Minibinder variants against a Bradyrhizobium DUF6894 family protein

The target, a DUF6894 family protein from an unclassified Bradyrhizobium (possibly just one domain of it): MPTYFFDQHIGSEIDVDTDGTDLLDLGTARRASLELLGEAIILERARFPFGELSIVVRDEKGPVLRVSANVVTEELAPSQPTAKKPASRAS

The starting binder, 92 residues long: MSEKIKELIKEILGEKTAEKIEKKAKNPNELIELAVRELRKKIRILREQLSEEELEEYFKELEKGMKGKLSEKEYEEFFEKLLKLVKKIKKQ

Predicted structure:
């Protein structure tokens, strides 16, 4: 079974996976990388907004997969206080 | 600090990962928290390949290894934290 390494990138911070995990194939590694990405979003939620979050999967030959998320938070006003008909613009 | 705990972390997480978190940790409690974090990631990865039954066996083997190396008090302090977190992740 190939050994895969799951490096976690949070903005400029990188947590390198030094031990790796033996997995059946790249498909399994892809699913694992998505699980790790989702967990990272949950665990790092107090740091929002922040930069890109990604998991880089490496095997013996080097990087083979990257999964990433850019979580964007936008406060939405239910309506603007001036949502009445605006004065006409000069044309 | 406790050589038993450091040896256990090395056995559970591997030598390289153990060295990585030992360098990061500023005190024994932080070392345990970093170890728990690393184990969470390992379990998340393994669950994509292992069945729930296989994961249960993996967990039982970890517990068995710990019981042979820790006093009852050390086991409760270290493993209880780990166990709760890992079981919580398994249910997700």
């Amino acid at each position: 079974m190939p050994t895969y390494f799951f490096d976690q990138h949070i903005g400029s911070e990188i947590d390198v996976d030094t031990d790796g995990t033996d997995l059946l194939d790249l498909g399994t590694a892809r699913r694992a990388s998505l699980e790790l990405l989702g967990e990272a979003i949950i665990l790092e939620r107090a740091r929002f907004p922040f930069g890109e979050l990604s998991i880089v999967v490496r095997d013996e030959k080097g990087p083979v997969l990257r999964v990433s998320a850019n979580v964007v938070t936008e406060e939405l006003a239910p309506s603007q206080p001036t949502a009445k008909k605006p004065a006409s613009r000069a044309s | 600090m406790s050589e038993k705990i450091k040896e256990l972390i090395k056995e559970i997480l591997g030598e390289k990962t153990a060295e990585k978190i030992e360098k990061k940790a500023k005190n024994p409690n932080e070392l345990i928290e970093l170890a728990v974090r690393e184990l969470r990631k390992k379990i998340r990865i393994l669950r994509e390949q292992l069945s729930e039954e296989e994961l249960e066996e993996y967990f039982k083997e970890l517990e068995k290894g710990m019981k042979g190396k820790l006093s009852e008090k050390e086991y409760e302090e270290f493993f209880e934290k780990l166990l709760k977190l890992v079981k919580k992740i398994k249910k997700q």

The site on the target combines a helical face (Thr28, Arg31, Ala32, Glu35, Leu36, Glu39, Leu43), the strand residues Phe6, Gln8 and Asp15, and loop residues that include Met1, Val16 and the stretch from Thr18 to Leu24. The starting binder meets it with helix 2, through Lys16, Thr17 and Lys20, and with helix 3, from Glu38 to Gln49. All structures and binding effects here come from computation, and none has been measured.

A script picks the replacements. Each variant is built on, and compared with, the best design so far, which I call the reference.

K16R/K20R is predicted to weaken binding. Both replacements are in binder helix 2 and keep the positive charge. Arg20 reproduces the salt bridge from Lys20 to target Asp15 and its hydrogen bond to the backbone of target Val16. Arg16 still rests against target Thr18, but the backbone hydrogen bond that Lys16 makes with target Asp19 disappears. That loss may be the cost, though the two replacements are not separated here.

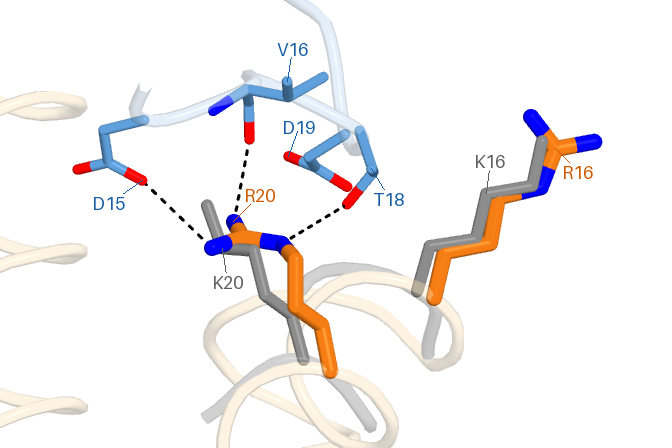
K16R and K20R near target Asp15, Val16, Thr18 and Asp19, with old side chains gray, new ones orange and target residues blue. Each close-up shows one of several predicted models, with close polar atoms joined by dashes; a bond that most other predictions lack is treated as absent in the text.

With R44H/Q49I, both in helix 3, the modelled interface deteriorates sharply. Binder Arg44 forms salt bridges with target Glu35 and Glu39. Histidine still hydrogen-bonds to both, but it is shorter and usually neutral, so it offers these acids less. Binder Gln49 lies against target Leu23 and Leu24 and hydrogen-bonds to the Leu24 backbone, whereas isoleucine keeps only the Leu23 contact. Binder Glu48 also loses part of its hold on the target helix.

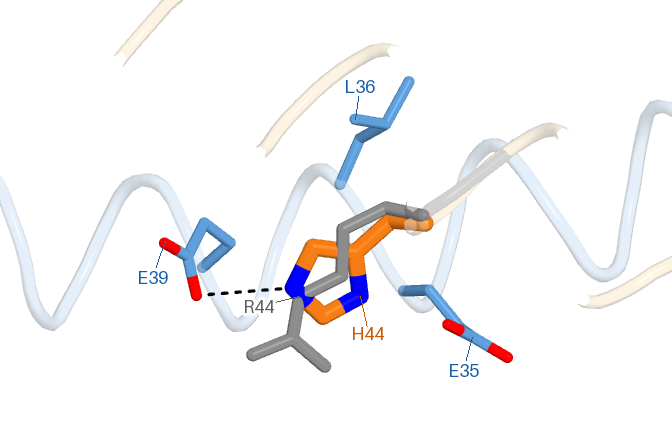
R44H beside target Glu35, Leu36 and Glu39.

L13I/K41L is predicted to impair binding severely, and the complex can no longer be modelled with confidence. Binder Leu13, in helix 1, only grazes target Asp19. Binder Lys41, in helix 3, does more, pairing its charge with target Asp15 while lying against target Leu36. Leucine could supply the hydrocarbon but not the charge, which makes K41L the likelier cause.

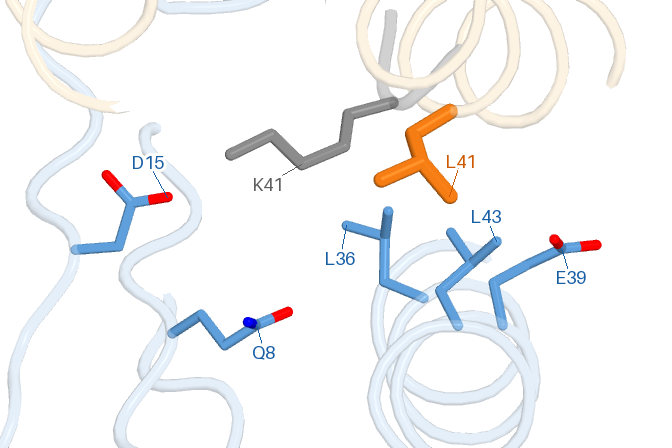
K41L with target Gln8, Asp15, Leu36, Glu39 and Leu43.

Q49L on its own makes the modelled interaction weaker. The leucine touches target Met1 and Leu23 but gives up both the contact with target Leu24 and the hydrogen bond to its backbone. Binder Glu48 again loses its backbone hydrogen bond to target Arg31 and its contact with target Glu35. Although the surroundings look greasy, the glutamine amide seems to be worth more than added hydrocarbon.

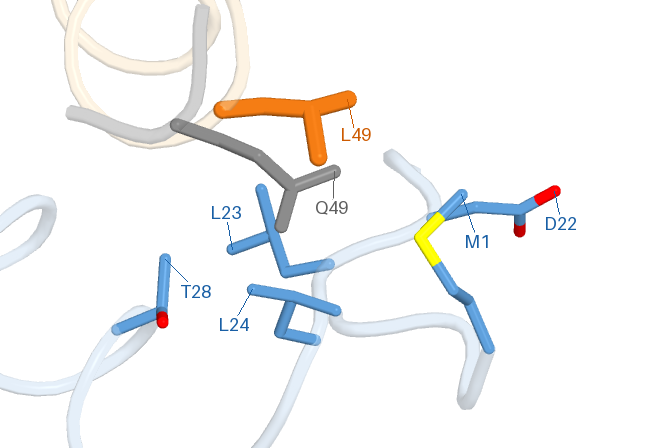
Q49L among target Met1, Asp22, Leu23, Leu24 and Thr28.

For K20D/I45M, predicted affinity decreases steeply, with no reliable placement of the binder. K20D puts a negative charge where a lysine pairs with target Asp15. Binder Ile45, in helix 3, fills a mostly hydrophobic pocket made of target Phe6, Thr21, Leu23, Ala32 and Leu36, which the longer, more flexible methionine may fit less well. Either replacement could be responsible.

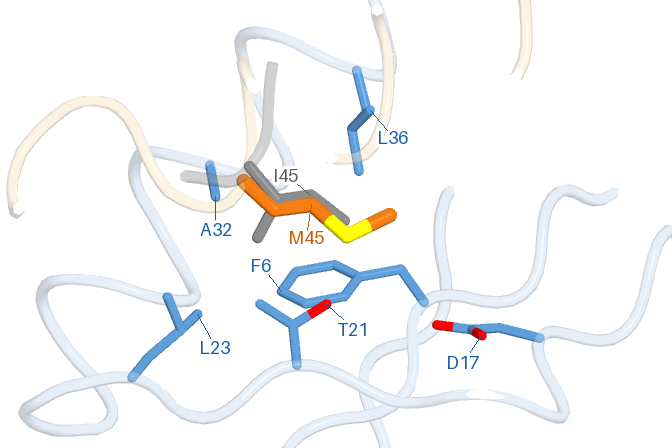
I45M surrounded by target Phe6, Thr21, Leu23, Ala32 and Leu36.

L46A/Q49A is predicted to weaken binding greatly, and it too leaves the docking uncertain. Binder Leu46 only brushes target Thr21, although it may also support helix 3 within the binder. Alanine at 49 has no amide to offer the backbone of target Leu24. Trimming both side chains probably leaves this end of the helix poorly seated.

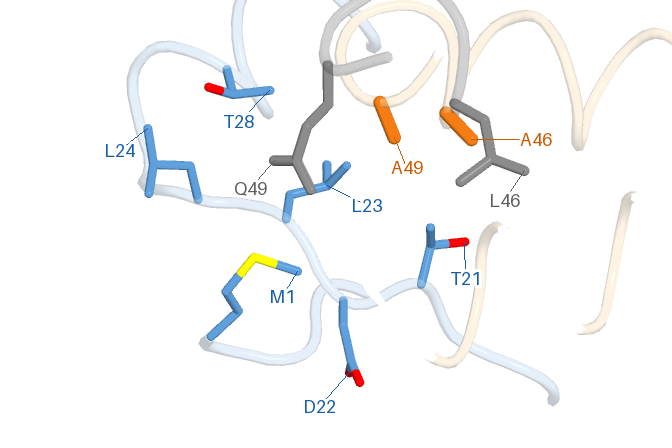
L46A and Q49A near target Thr21, Leu23, Leu24 and Thr28.

E15N/K20R, in helix 2, lowers predicted affinity. Binder Glu15 has a marginal contact with target Asp19, which asparagine does not maintain. Arg20 again preserves the links to target Asp15 and Val16, and the binder even gains contacts, from Thr17 to target Thr18 and from Arg40 to target Leu43. The contacts do not explain the decline. Both K20R variants fall behind, but each carries a second replacement.

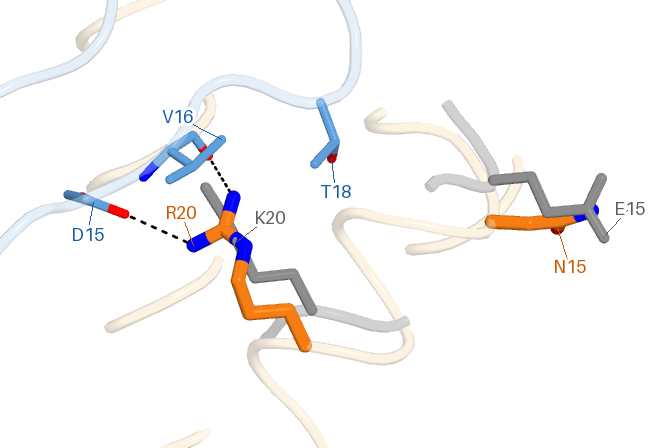
E15N and K20R alongside target Asp15, Val16 and Thr18.

The modelled interface deteriorates with L8I/E48G. Binder position 8, in helix 1, is off the interface with either residue. Binder Glu48 lies across target Arg31, Ala32 and Glu35 and forms a salt bridge with Arg31, at the price of sitting near the like charge of Glu35. Glycine retains only a faint touch on target Thr28. Lost surface and glycine's low helix propensity are both plausible causes.

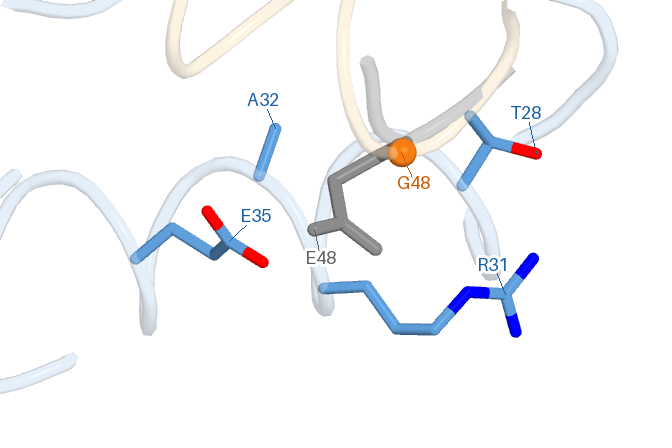
E48G facing target Thr28, Arg31, Ala32 and Glu35.

G65A/Y75F is predicted to strengthen binding, and becomes the reference. Neither position, in binder helices 4 and 5, contacts the target steadily before or after. Alanine favors a helix more than glycine does, and phenylalanine is easier to bury than tyrosine, so the effect may come through the binder's own fold. The pose adjusts, with binder Arg37, Arg40 and Lys41 gaining contacts to target Leu43. Meanwhile binder Lys20 and Lys42 lose hydrogen bonds to the target backbone, and binder Ile45 loses touch with target Ala32.

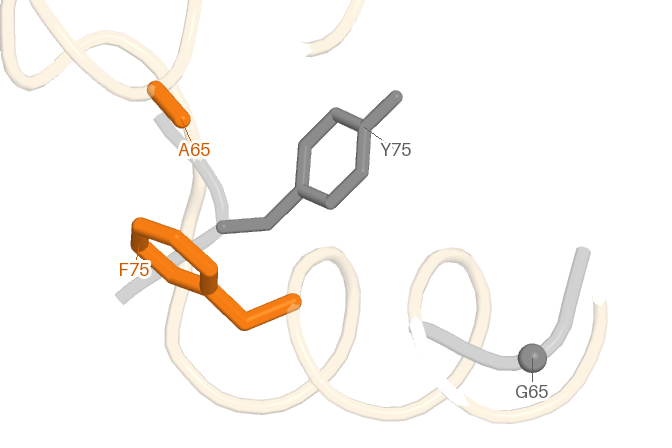
G65A and Y75F, with the old binder laid onto the new pose and no target residue close enough to draw.

With E48V/L85V, the modelled interaction gets stronger, and both replacements are carried forward. In the reference, binder Glu48 touches target Arg31 and forms a salt bridge with it. Valine gives up that bridge but lies against both Arg31 and target Ala32. A compact nonpolar group may suit this patch, and it brings no negative charge near target Glu35. Binder Lys20 also regains its hydrogen bond to target Val16, while binder Arg37 leaves target Leu43. Position 85, in helix 5, is away from the target, but a contribution from it cannot be excluded.

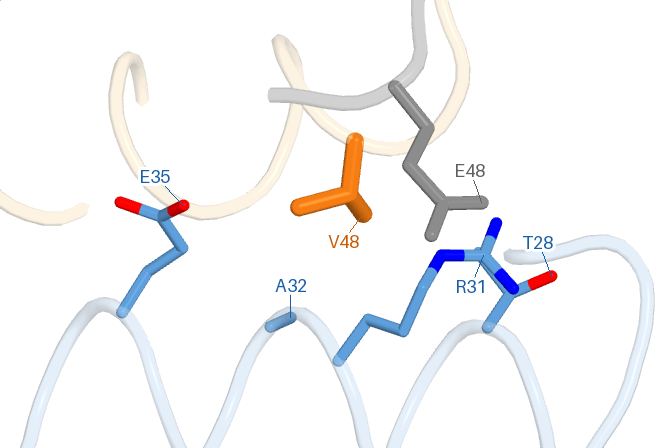
E48V against target Thr28, Arg31, Ala32 and Glu35.

I21L/Y58F causes a large decrease in predicted affinity. These binder positions, in helices 2 and 4, make no lasting contact with the target in either form. Yet binder Gln49 loses its hold on target Leu24, and binder Thr17 loses its backbone hydrogen bond to target Thr18. New contacts elsewhere, such as binder Lys41 against target Gln8, do not compensate. Altered packing inside the binder may be shifting the helices that do the binding.

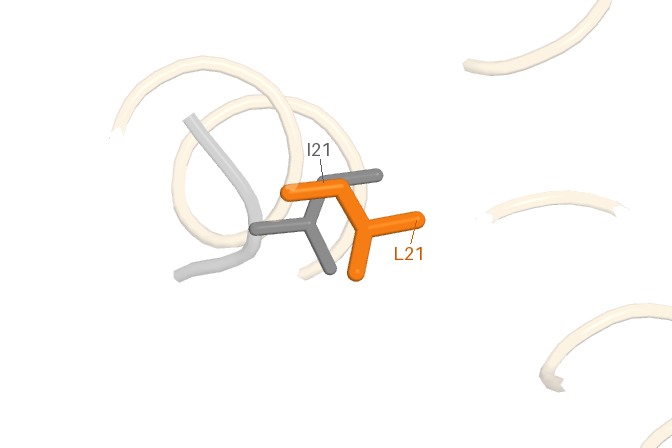
I21L, with no target residue near enough to be shown.

The modelled interface improves with R37N, which joins the reference. Binder Arg37, in helix 3, forms a salt bridge with target Glu44 but also sits near the positive charge of target Arg47. Asparagine makes no steady contact at all. Because this is a single replacement, the gain belongs to it, and a reasonable reading is that relieving the repulsion outweighs losing a peripheral salt bridge.

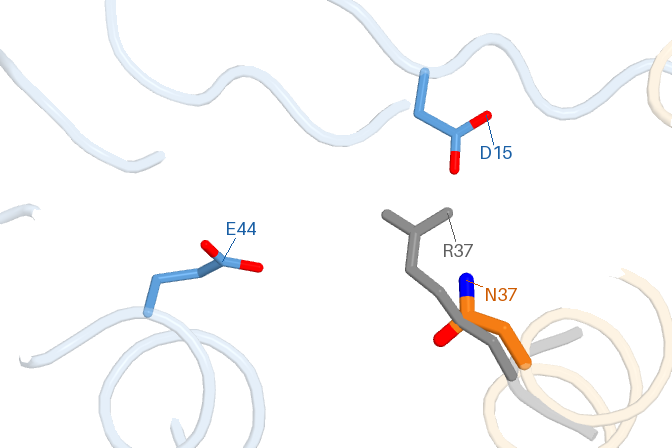
R37N with target Asp15 and Glu44.

K20F/R44E is predicted to impair binding drastically, and no trustworthy complex emerges. Phenylalanine cannot replace the salt bridge from binder Lys20 to target Asp15, and glutamate at binder position 44 would face the negative charges of target Glu35 and Glu39. The variant thus removes charge pairing from both binding helices at once.

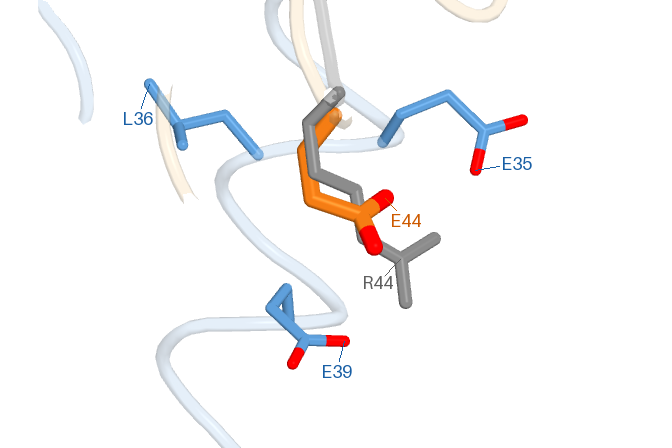
R44E next to target Glu35, Leu36 and Glu39.

With E38R/R40A, the modelled interaction gets much weaker. Binder Glu38 sits near the like charge of target Asp15, and arginine turns that into a salt bridge. However, binder Lys41 then loses its own bridge to Asp15, so one partner merely displaces another. Alanine at 40 also abandons the salt bridge to target Glu39 and the contact with target Leu43, and binder Thr17 loses its backbone hydrogen bond to target Asp19. How the cost divides between the replacements is unknown.

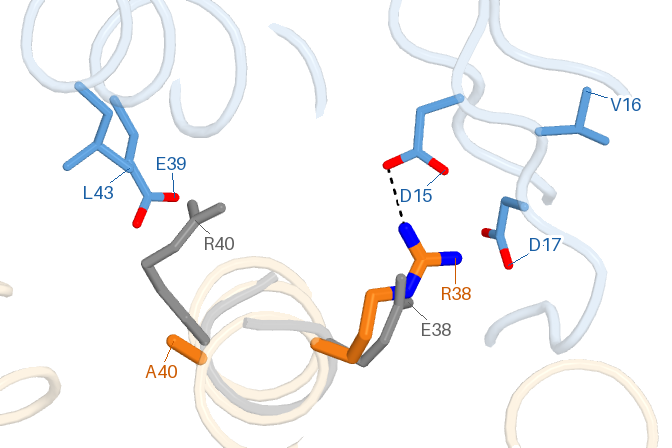
E38R and R40A near target Asp15, Glu39 and Leu43.

Q49G decreases predicted affinity. In this reference, binder Gln49 lies against target Leu23, Leu24 and Thr28 and hydrogen-bonds to the Leu24 backbone. Glycine only skims Leu23 and Thr28. Taken with Q49L, this suggests that the position needs both reach and a polar tip.

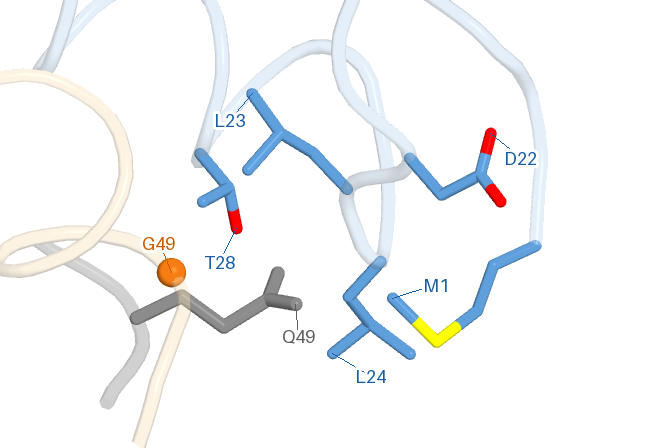
Q49G beside target Leu23, Leu24 and Thr28.

R44P/Q92G is predicted to weaken binding heavily, leaving no dependable binding pose. Proline removes the salt bridges to target Glu35 and Glu39 and, lacking a backbone NH, is likely to distort binder helix 3. Gln92 is the binder's terminal residue and is off the interface, so the proline is the more probable cause.

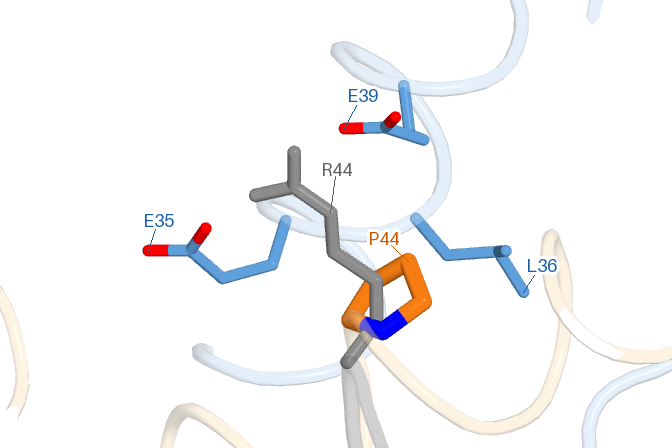
R44P opposite target Glu35, Leu36 and Glu39.

Under N29D/V48F, the modelled interface deteriorates. Binder position 29, early in helix 3, stays clear of the target. Phe48 keeps the valine's contacts with target Arg31 and Ala32 and adds target Glu35, but neighboring binder Gln49 loses touch with target Thr28. The ring may be too bulky for the helix to settle closely, though the new charge at 29 could also matter.

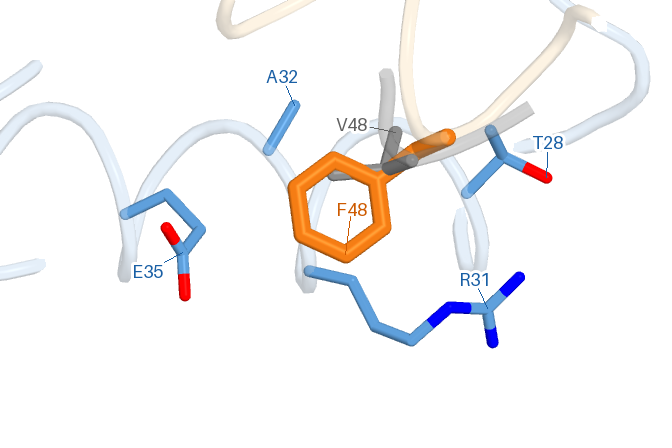
V48F with target Thr28, Arg31, Ala32 and Glu35.

R44I/Q92S is predicted to impair binding. Isoleucine at binder position 44 fits against target Glu35, Leu36 and Glu39 but forms no salt bridges, and Ser92 remains off the interface. Binder Gln49 gains a hydrogen bond to the backbone of target Asp22. Nonpolar contact appears to be an incomplete substitute for a positive charge beside these acids.

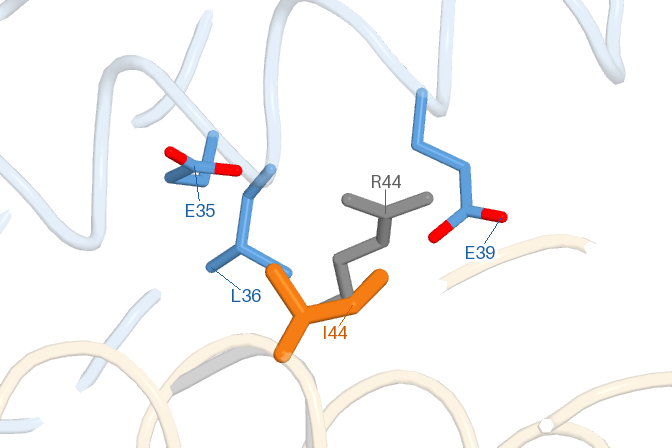
R44I against target Glu35, Leu36 and Glu39.

For R44H/V48L, predicted affinity decreases greatly. His44 again trades salt bridges for hydrogen bonds to target Glu35 and Glu39. Leu48 touches target Arg31 but no longer target Ala32, and binder Gln49 loses its contact with target Leu23 and its hydrogen bond to target Leu24. Both His44 variants fare much worse than their references, which casts suspicion on the histidine without isolating it.

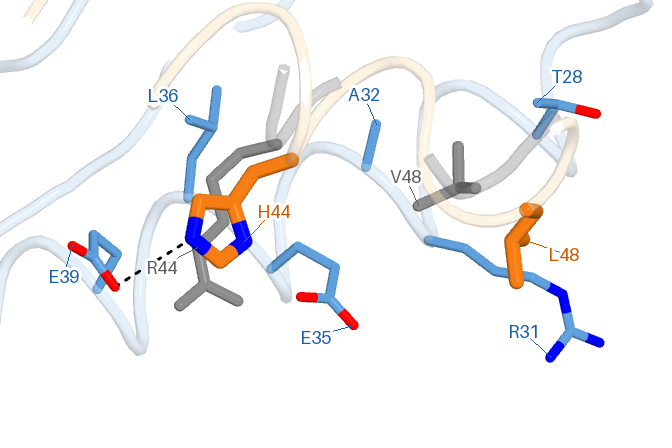
R44H and V48L along target Arg31, Ala32, Glu35 and Glu39.

The best design overall carries R37N/E48V/G65A/Y75F/L85V. Its interface is modelled with confidence, and it is predicted to bind far more strongly than the starting binder.

Its sequence is: MSEKIKELIKEILGEKTAEKIEKKAKNPNELIELAVNELRKKIRILRVQLSEEELEEYFKELEKAMKGKLSEKEFEEFFEKLLKVVKKIKKQ

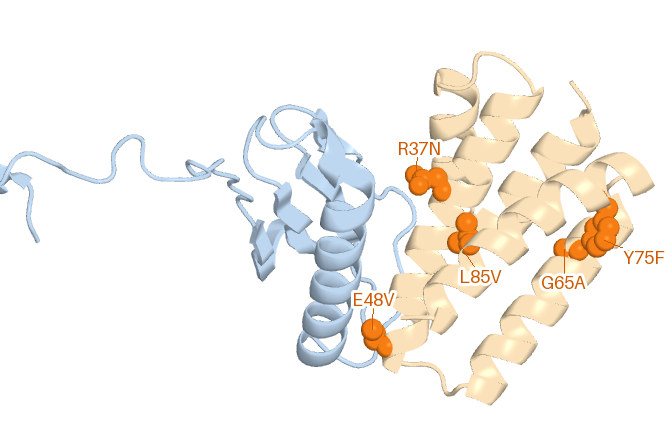
The whole final complex, with the target pale blue, the binder pale orange and side chains that differ from the start as orange spheres.

For this target, the predictions favor a binder that presents positive charges to the acidic residues: Lys20 and Lys41 to target Asp15, Arg40 to target Glu39, and Arg44 to target Glu35 and Glu39. In the final model, binder Arg47 also pairs with target Glu35. These positions were changed only in combination or not at all, so their individual weights are uncertain. Alongside them, binder Lys16, Thr17 and Lys42 hydrogen-bond to the target loop between Thr18 and Thr21.

Farther along helix 3, the models favor keeping Ile45 in the pocket around target Phe6, Leu23 and Leu36, a compact nonpolar residue such as valine at 48, and glutamine at 49 to reach the backbone of target Leu24. At binder position 37, near target Arg47, they prefer neutral asparagine to arginine.

The predictions argue against removing or reversing the positive charges that face the target's acids, against proline in helix 3, against glycine or a bulky side chain at 48, and against either a purely hydrophobic residue or glycine at 49. Conservative replacements away from the interface also deserve care, since they shift predicted affinity in both directions.